Researcher: The target is a eukaryotic sugar-phosphate isomerase of the RpiB/LacA/LacB family, and the starting design is a 94-residue minibinder.

Target: MSSALAEPSGSKPPLLAAADPFGEALKDSLVAHLRQKGYTVDDSGTSAYYDAAAAVAKRVQADGSVRGLLFCGTGMGVGMIANKFSGVRAATCENVPAARCSRAINDANVLCLGGKVTSPADANDIADAWLAQEHAKVRYHR

Starting design: GKLKTVRMTDSELDDFAEKIADKFFGPEEEGVAVYLASELYENDNGEERTRYYILIEDGNGNVEELEDYKVVKDEDNDDDEDIYFVTYYDDDDN

How does it sit?

Modeller: The binder's second strand pairs backbone to backbone with the target's tail, between A132 and R142. Its first helix lies against target R139 and Y140, while its sheet meets target R100 and I105. Residues numbered 100 and above are the target's, and the rest are the binder's unless stated. All structures and effects here come from a prediction model, and real binding may differ.

Researcher: What happens with E to A at position 18, A to S at 21 and V to I at 63?

Modeller: Predicted affinity is about the same, so the starting design remains the baseline. Both helix positions still touch Y140, and the serine hydroxyl adds a hydrogen bond to R142. In the fourth strand, isoleucine meets I105 as valine does.

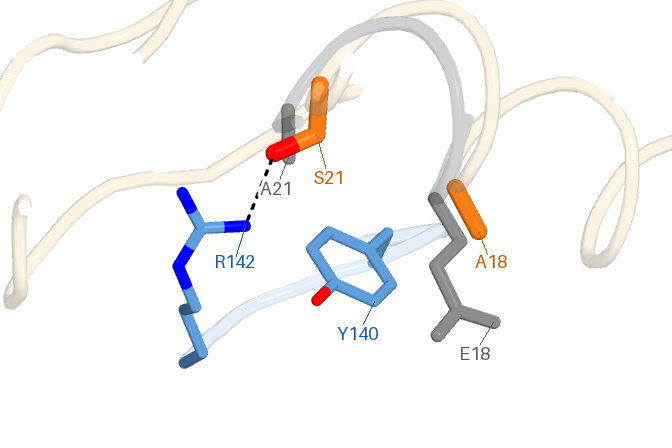
A to S at 21 and E to A at 18 near Y140 and R142, with old side chains gray, new ones orange and target residues blue. Only one of the repeated predictions is pictured each time, with dashes for its possible hydrogen bonds; the text counts only contacts that most of the models share.

Researcher: And V to W at position 34, L to D at 36 and Y to Q at 53?

Modeller: Predicted affinity is far lower, and no reliable complex emerges. V34 and L36 normally pair with the tail, and third-strand Y53 hydrogen-bonds to Q133. Tryptophan may crowd the pairing, and aspartate generally suits strands poorly.

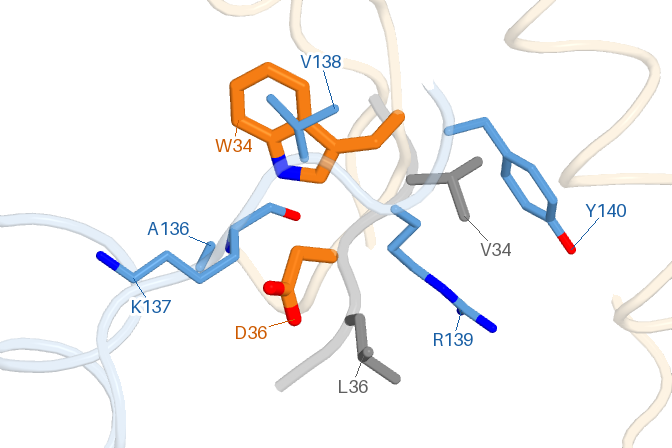
V to W at 34 and L to D at 36 beside target A136 through Y140.

Researcher: How about E to Q at position 18, D to S at 22 and G to M at 31?

Modeller: Together they are predicted to be harmless. Glutamine stays against Y140, and methionine keeps the second strand's backbone bond to R142. Serine loses the helix's salt bridge to R142, which therefore looks dispensable. The baseline stands.

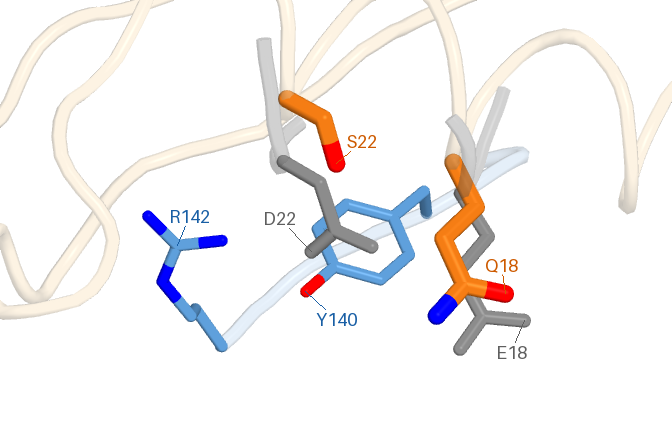
E to Q at 18 and D to S at 22 near Y140 and R142.

Researcher: What of E to D at position 18, E to Y at 39 and L to F at 40?

Modeller: Predicted affinity increases, and this mutant becomes the baseline. On the pairing strand, Y39 swaps a salt bridge with R100 for packing against it, and still touches Q133. An aromatic face can suit arginine's flat charged group. F40 keeps its contacts with A132 and reaches E134, while D18 stays on Y140, joined by V34. No single mutation can claim the gain.

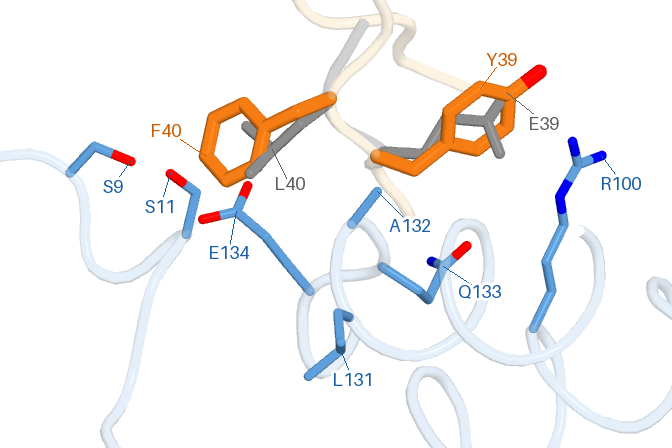
L to F at 40 and E to Y at 39 with R100 and A132 through E134.

Researcher: Suppose we take E to R at position 29, Y to E at 39 and V to Q at 63?

Modeller: That is predicted to weaken binding. Loop position 29 keeps its backbone bond to R142, and Q63 touches C101 as well as I105. E39 regains the R100 salt bridge, but R51 sits near that like charge, and V34 leaves Y140. The ring may be worth more than the charge pair.

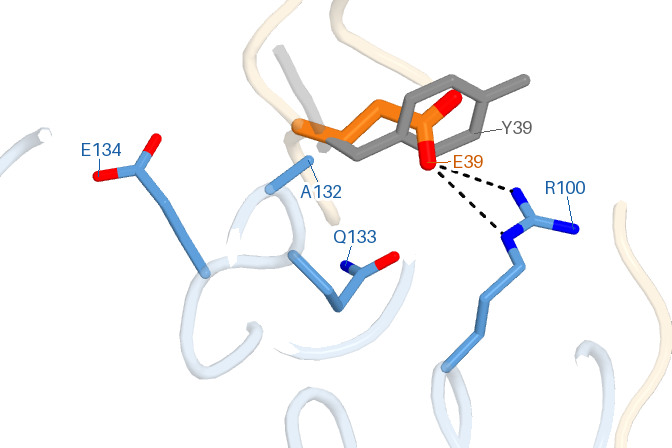
Y to E at 39 near R100 and Q133.

Researcher: In the helix, what about L to V at position 13, D to A at 14 and A to I at 17?

Modeller: Predicted affinity decreases sharply. Isoleucine still meets R139, but the shorter V13 and A14 hardly reach it, and D14's salt bridge is gone. R139 seems to want both nonpolar cover along its stem and an acid at its tip.

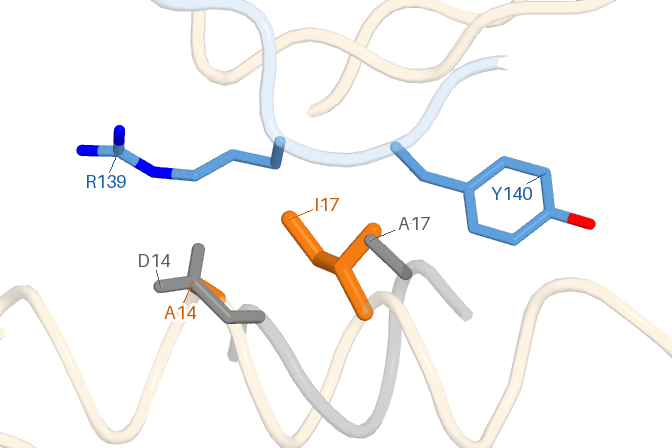
A to I at 17 and D to A at 14 beside R139 and Y140.

Researcher: And G to E at position 31, L to E at 36 and F to T at 40?

Modeller: This is predicted to improve binding, and all three mutations join the baseline. Each keeps its backbone pairing. E36 lies along R139 as leucine does, and adds a salt bridge. D10 gains a salt bridge to K137, and Y84 a hydrogen bond to R139. Those gains apparently outweigh losing F40's packing, the D22 bridge to R142 and an S38 hydrogen bond to E134.

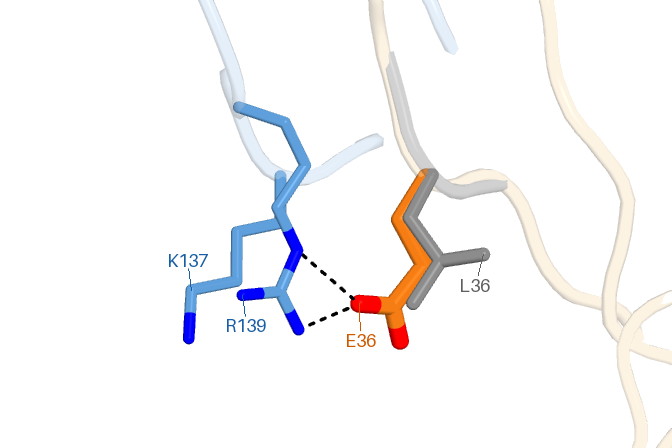
L to E at 36 near K137 and R139.

Researcher: What follows from A to W at position 17, P to A at 27 and L to F at 55?

Modeller: Predicted affinity is much lower. Third-strand F55 extends from I105 to A104 and A136, and loop position 27 still only grazes R142. However, W17 meets Y140 instead of R139, and D10 loses its bonds to K137 and R139. The large ring probably displaces the helix.

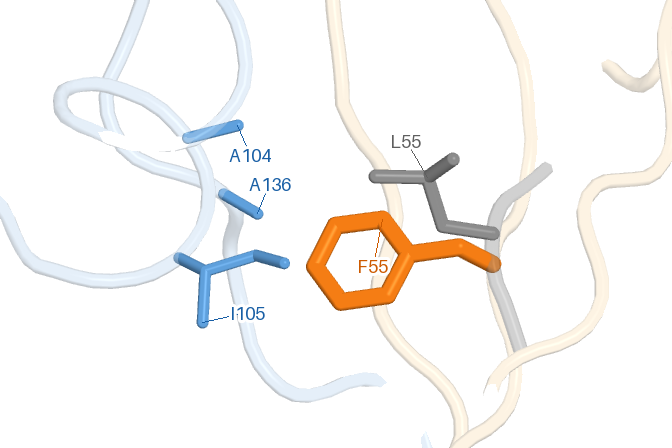
L to F at 55 with A104, I105 and A136.

Researcher: Take E to L at position 36, Y to E at 39 and Y to R at 53.

Modeller: They are predicted to be very harmful. Leucine cannot form a salt bridge with R139, and the D10 link to K137 and Y84 link to R139 disappear. E39 pairs with R100, but R53, while keeping the bond to Q133, brings a positive charge close to R100, probably repelling it.

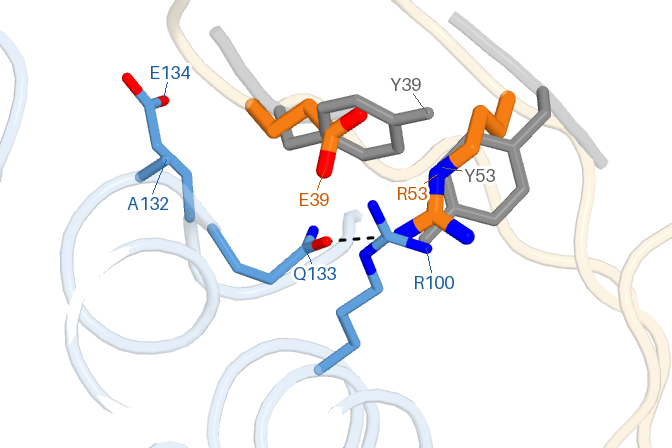
Y to E at 39 and Y to R at 53 near R100 and Q133.

Researcher: What about L to P at position 13, L to I at 55 and E to G at 57?

Modeller: Predicted affinity decreases greatly. I55 still meets I105, and position 57 has no lasting target contact either way. P13 gives up leucine's packing on R139, and D10's backbone bond there vanishes. Proline lacks a backbone hydrogen to donate, so it may distort the helix.

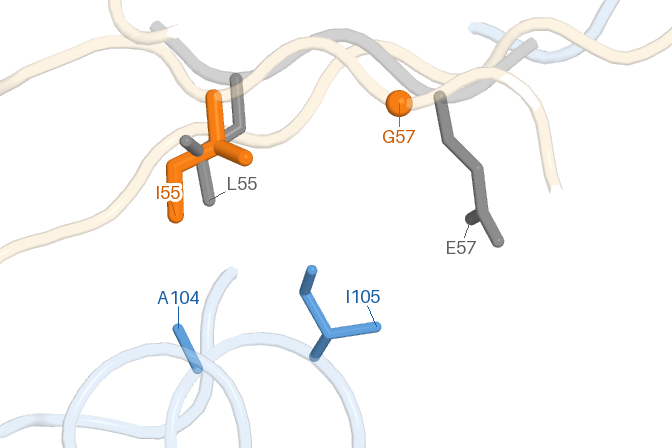
L to I at 55 and E to G at 57 with A104 and I105.

Researcher: And E to D at position 30, Y to N at 39 and E to Q at 48?

Modeller: Predicted affinity is lower. Loop position 30 and third-strand position 48 remain peripheral. N39 touches Q133 but no longer covers R100, and L55 leaves I105. Losing the ring is the likeliest cause.

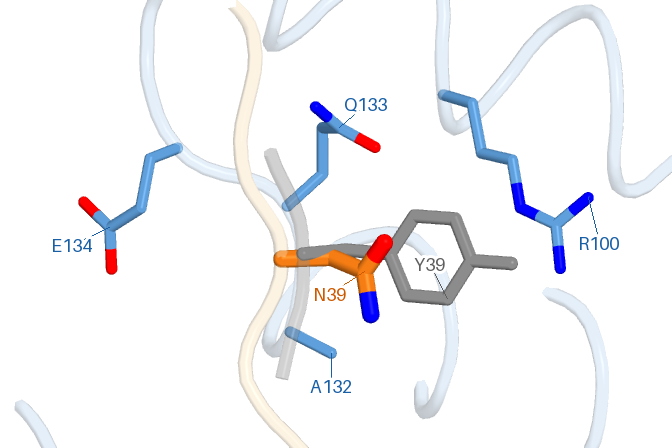
Y to N at 39 near R100 and Q133.

Researcher: How do A to V at position 17, V to D at 32 and Y to N at 53 fare?

Modeller: They are predicted to impair binding severely, leaving no dependable placement. In the baseline, A17 touches R139, V32 pairs with and lies against R142, and Y53 bonds to Q133. Aspartate could attract R142, but it sacrifices a nonpolar, strand-favoring side chain. The culprit is uncertain.

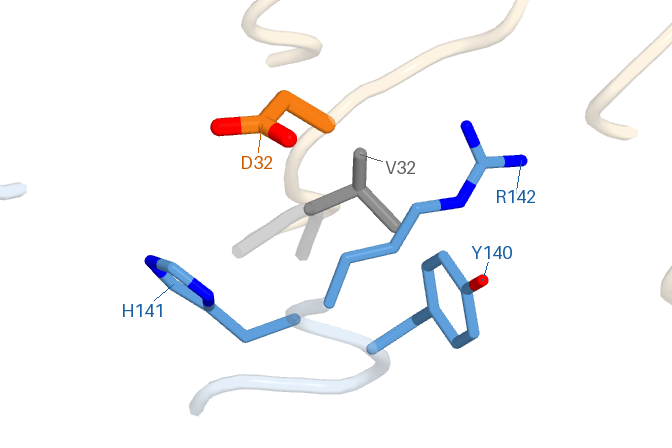
V to D at 32 beside Y140, H141 and R142.

Researcher: What of G to D at position 26, A to N at 33 and E to L at 36?

Modeller: The mutant is predicted to weaken binding. Loop position 26 keeps its backbone bond to R142, and N33 adds a hydrogen bond from the pairing strand to H141. Yet R139 loses both the E36 salt bridge and the Y84 bond, which probably matter more.

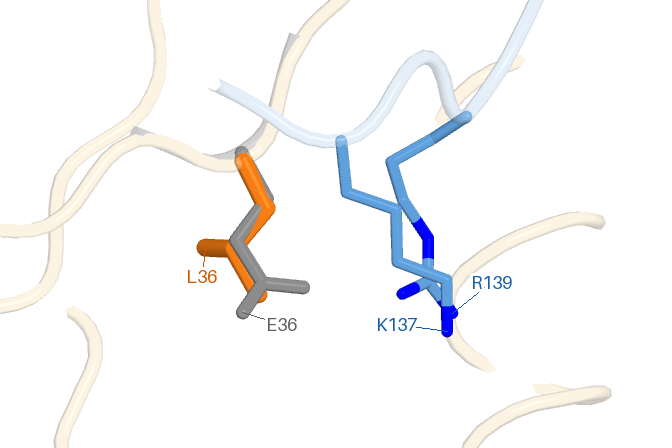
E to L at 36 near K137 and R139.

Researcher: Consider A to K at position 17, F to Y at 25 and S to E at 38.

Modeller: Predicted affinity is far lower, with no credible bound arrangement. Loop residue F25 only brushes R142, whereas A17 touches R139 and S38 bonds to Q133 and E134. Lysine near R139 and glutamate near E134 could each bring like charges together.

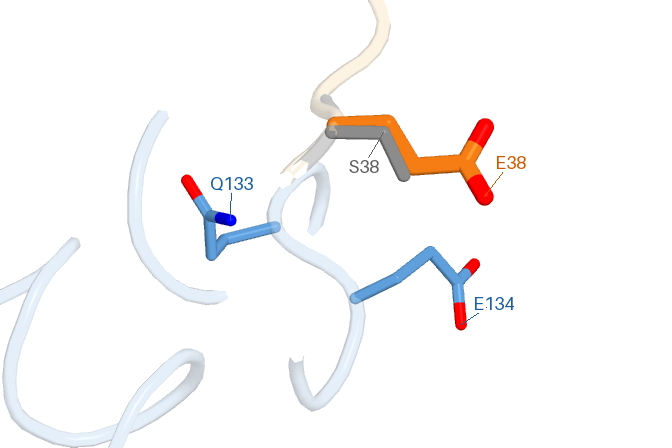
S to E at 38 beside Q133 and E134.

Researcher: And D to W at position 14, A to W at 21 and A to T at 33?

Modeller: These are predicted to be strongly harmful. T33 gains contacts with V138 and H141, but neither tryptophan settles on the target. The helix loses D14's salt bridge, A21's contact with Y140 and L13's packing on R139, suggesting that this face cannot accommodate such bulk.

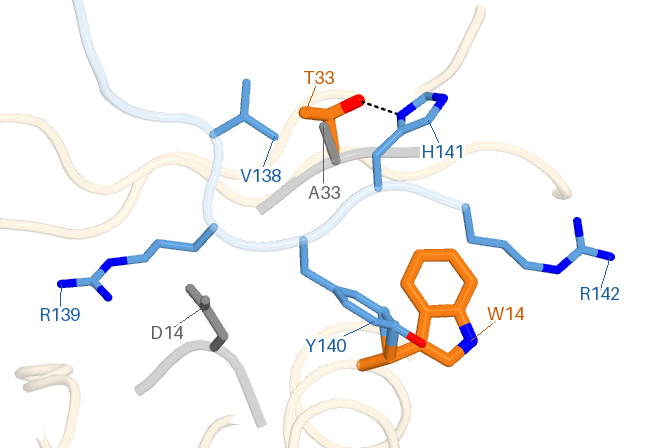
A to T at 33 and D to W at 14 with target V138 through R142.

Researcher: What about E to D at position 31, E to L at 36 and Y to E at 39?

Modeller: Predicted affinity decreases substantially. Backbone pairing survives at 31 and 36, but L36 drops the R139 salt bridge, and E39 touches only Q133. Weakening the hold on both R139 and R100 plausibly explains it.

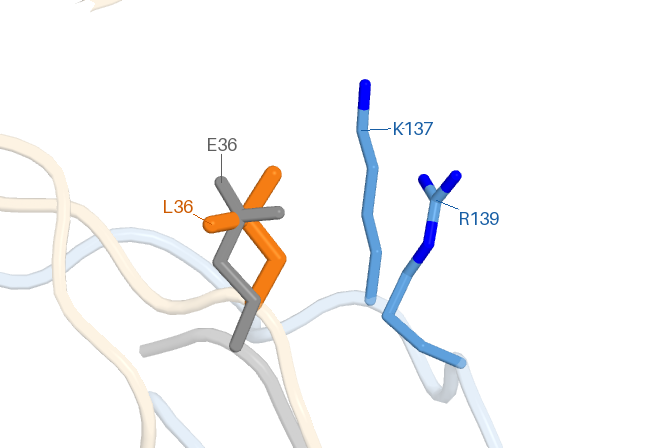
E to L at 36 with K137 and R139.

Researcher: And A to I at position 33, E to P at 36 and T to V at 50?

Modeller: This is predicted to impair binding greatly, and the binder shifts. I33 meets R139 and H141, and third-strand V50 finds target E7 and S9. P36 loses both the backbone bond to K137 and the R139 salt bridge. Proline probably interrupts the strand pairing.

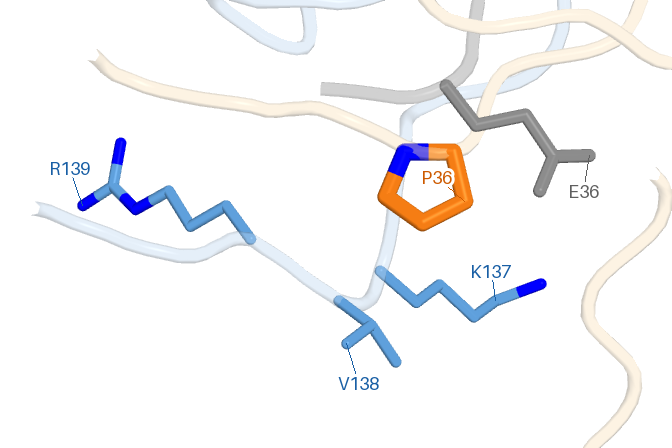
E to P at 36 beside K137, V138 and R139.

Researcher: What happens with E to Q at position 29, A to F at 37 and S to N at 38?

Modeller: Predicted affinity is much lower, and the binder finds no convincing position. E29 normally bonds to R142 through its backbone, which glutamine could also do. A37 and S38 sit on the pairing strand near Q133, where larger side chains may not fit, though the contacts cannot settle this.

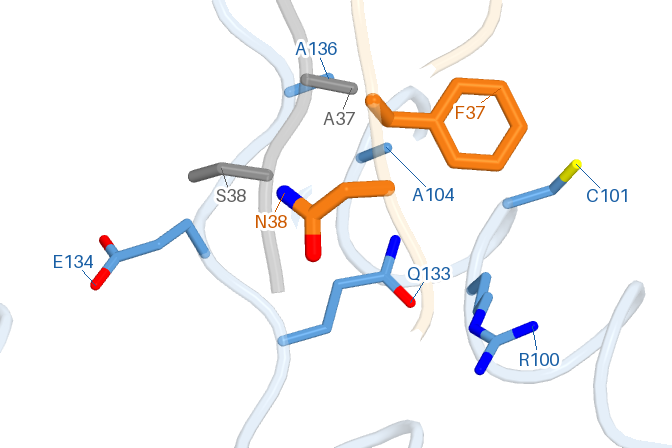
A to F at 37 and S to N at 38 near Q133, E134 and A136.

Researcher: Which design comes out best overall?

Modeller: The baseline carrying D18, E31, E36, Y39 and T40. Its predicted affinity is higher than the starting design's, and its interface is confidently modelled.

Final design: GKLKTVRMTDSELDDFADKIADKFFGPEEEEVAVYEASYTYENDNGEERTRYYILIEDGNGNVEELEDYKVVKDEDNDDDEDIYFVTYYDDDDN

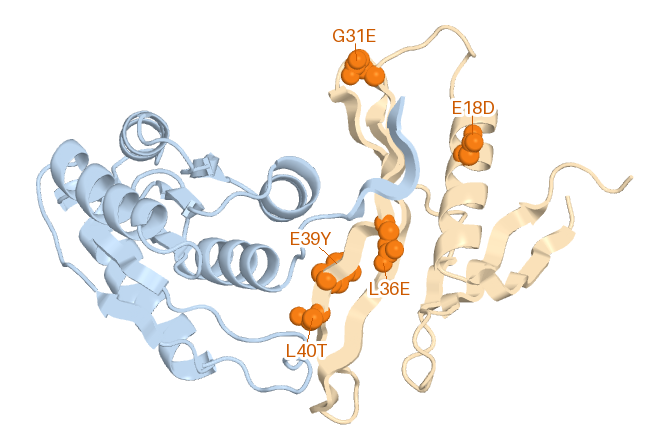
The whole final complex, with the target pale blue, the binder pale orange and side chains that differ from the start as orange spheres.

Researcher: So what does this target want from a binder?

Modeller: The predictions favor an unbroken strand across positions 31 to 40, paired with the target's tail. Around R139 they favor acids at 10, 14 and 36, leucine at 13 and a hydrogen bond from Y84. They also favor small residues at 17, 21 and 38, an aromatic ring at 39 against R100, tyrosine at 53 for Q133, valines at 32 and 34, and nonpolar Y35, L55 and V63 against I105. Positions 18 and 31 look more tolerant.

They disfavor proline in the helix or pairing strand, bulky residues on the helix face, and positive charges beside the target's arginines. Since the mutations come in groups, each single-position preference remains an inference.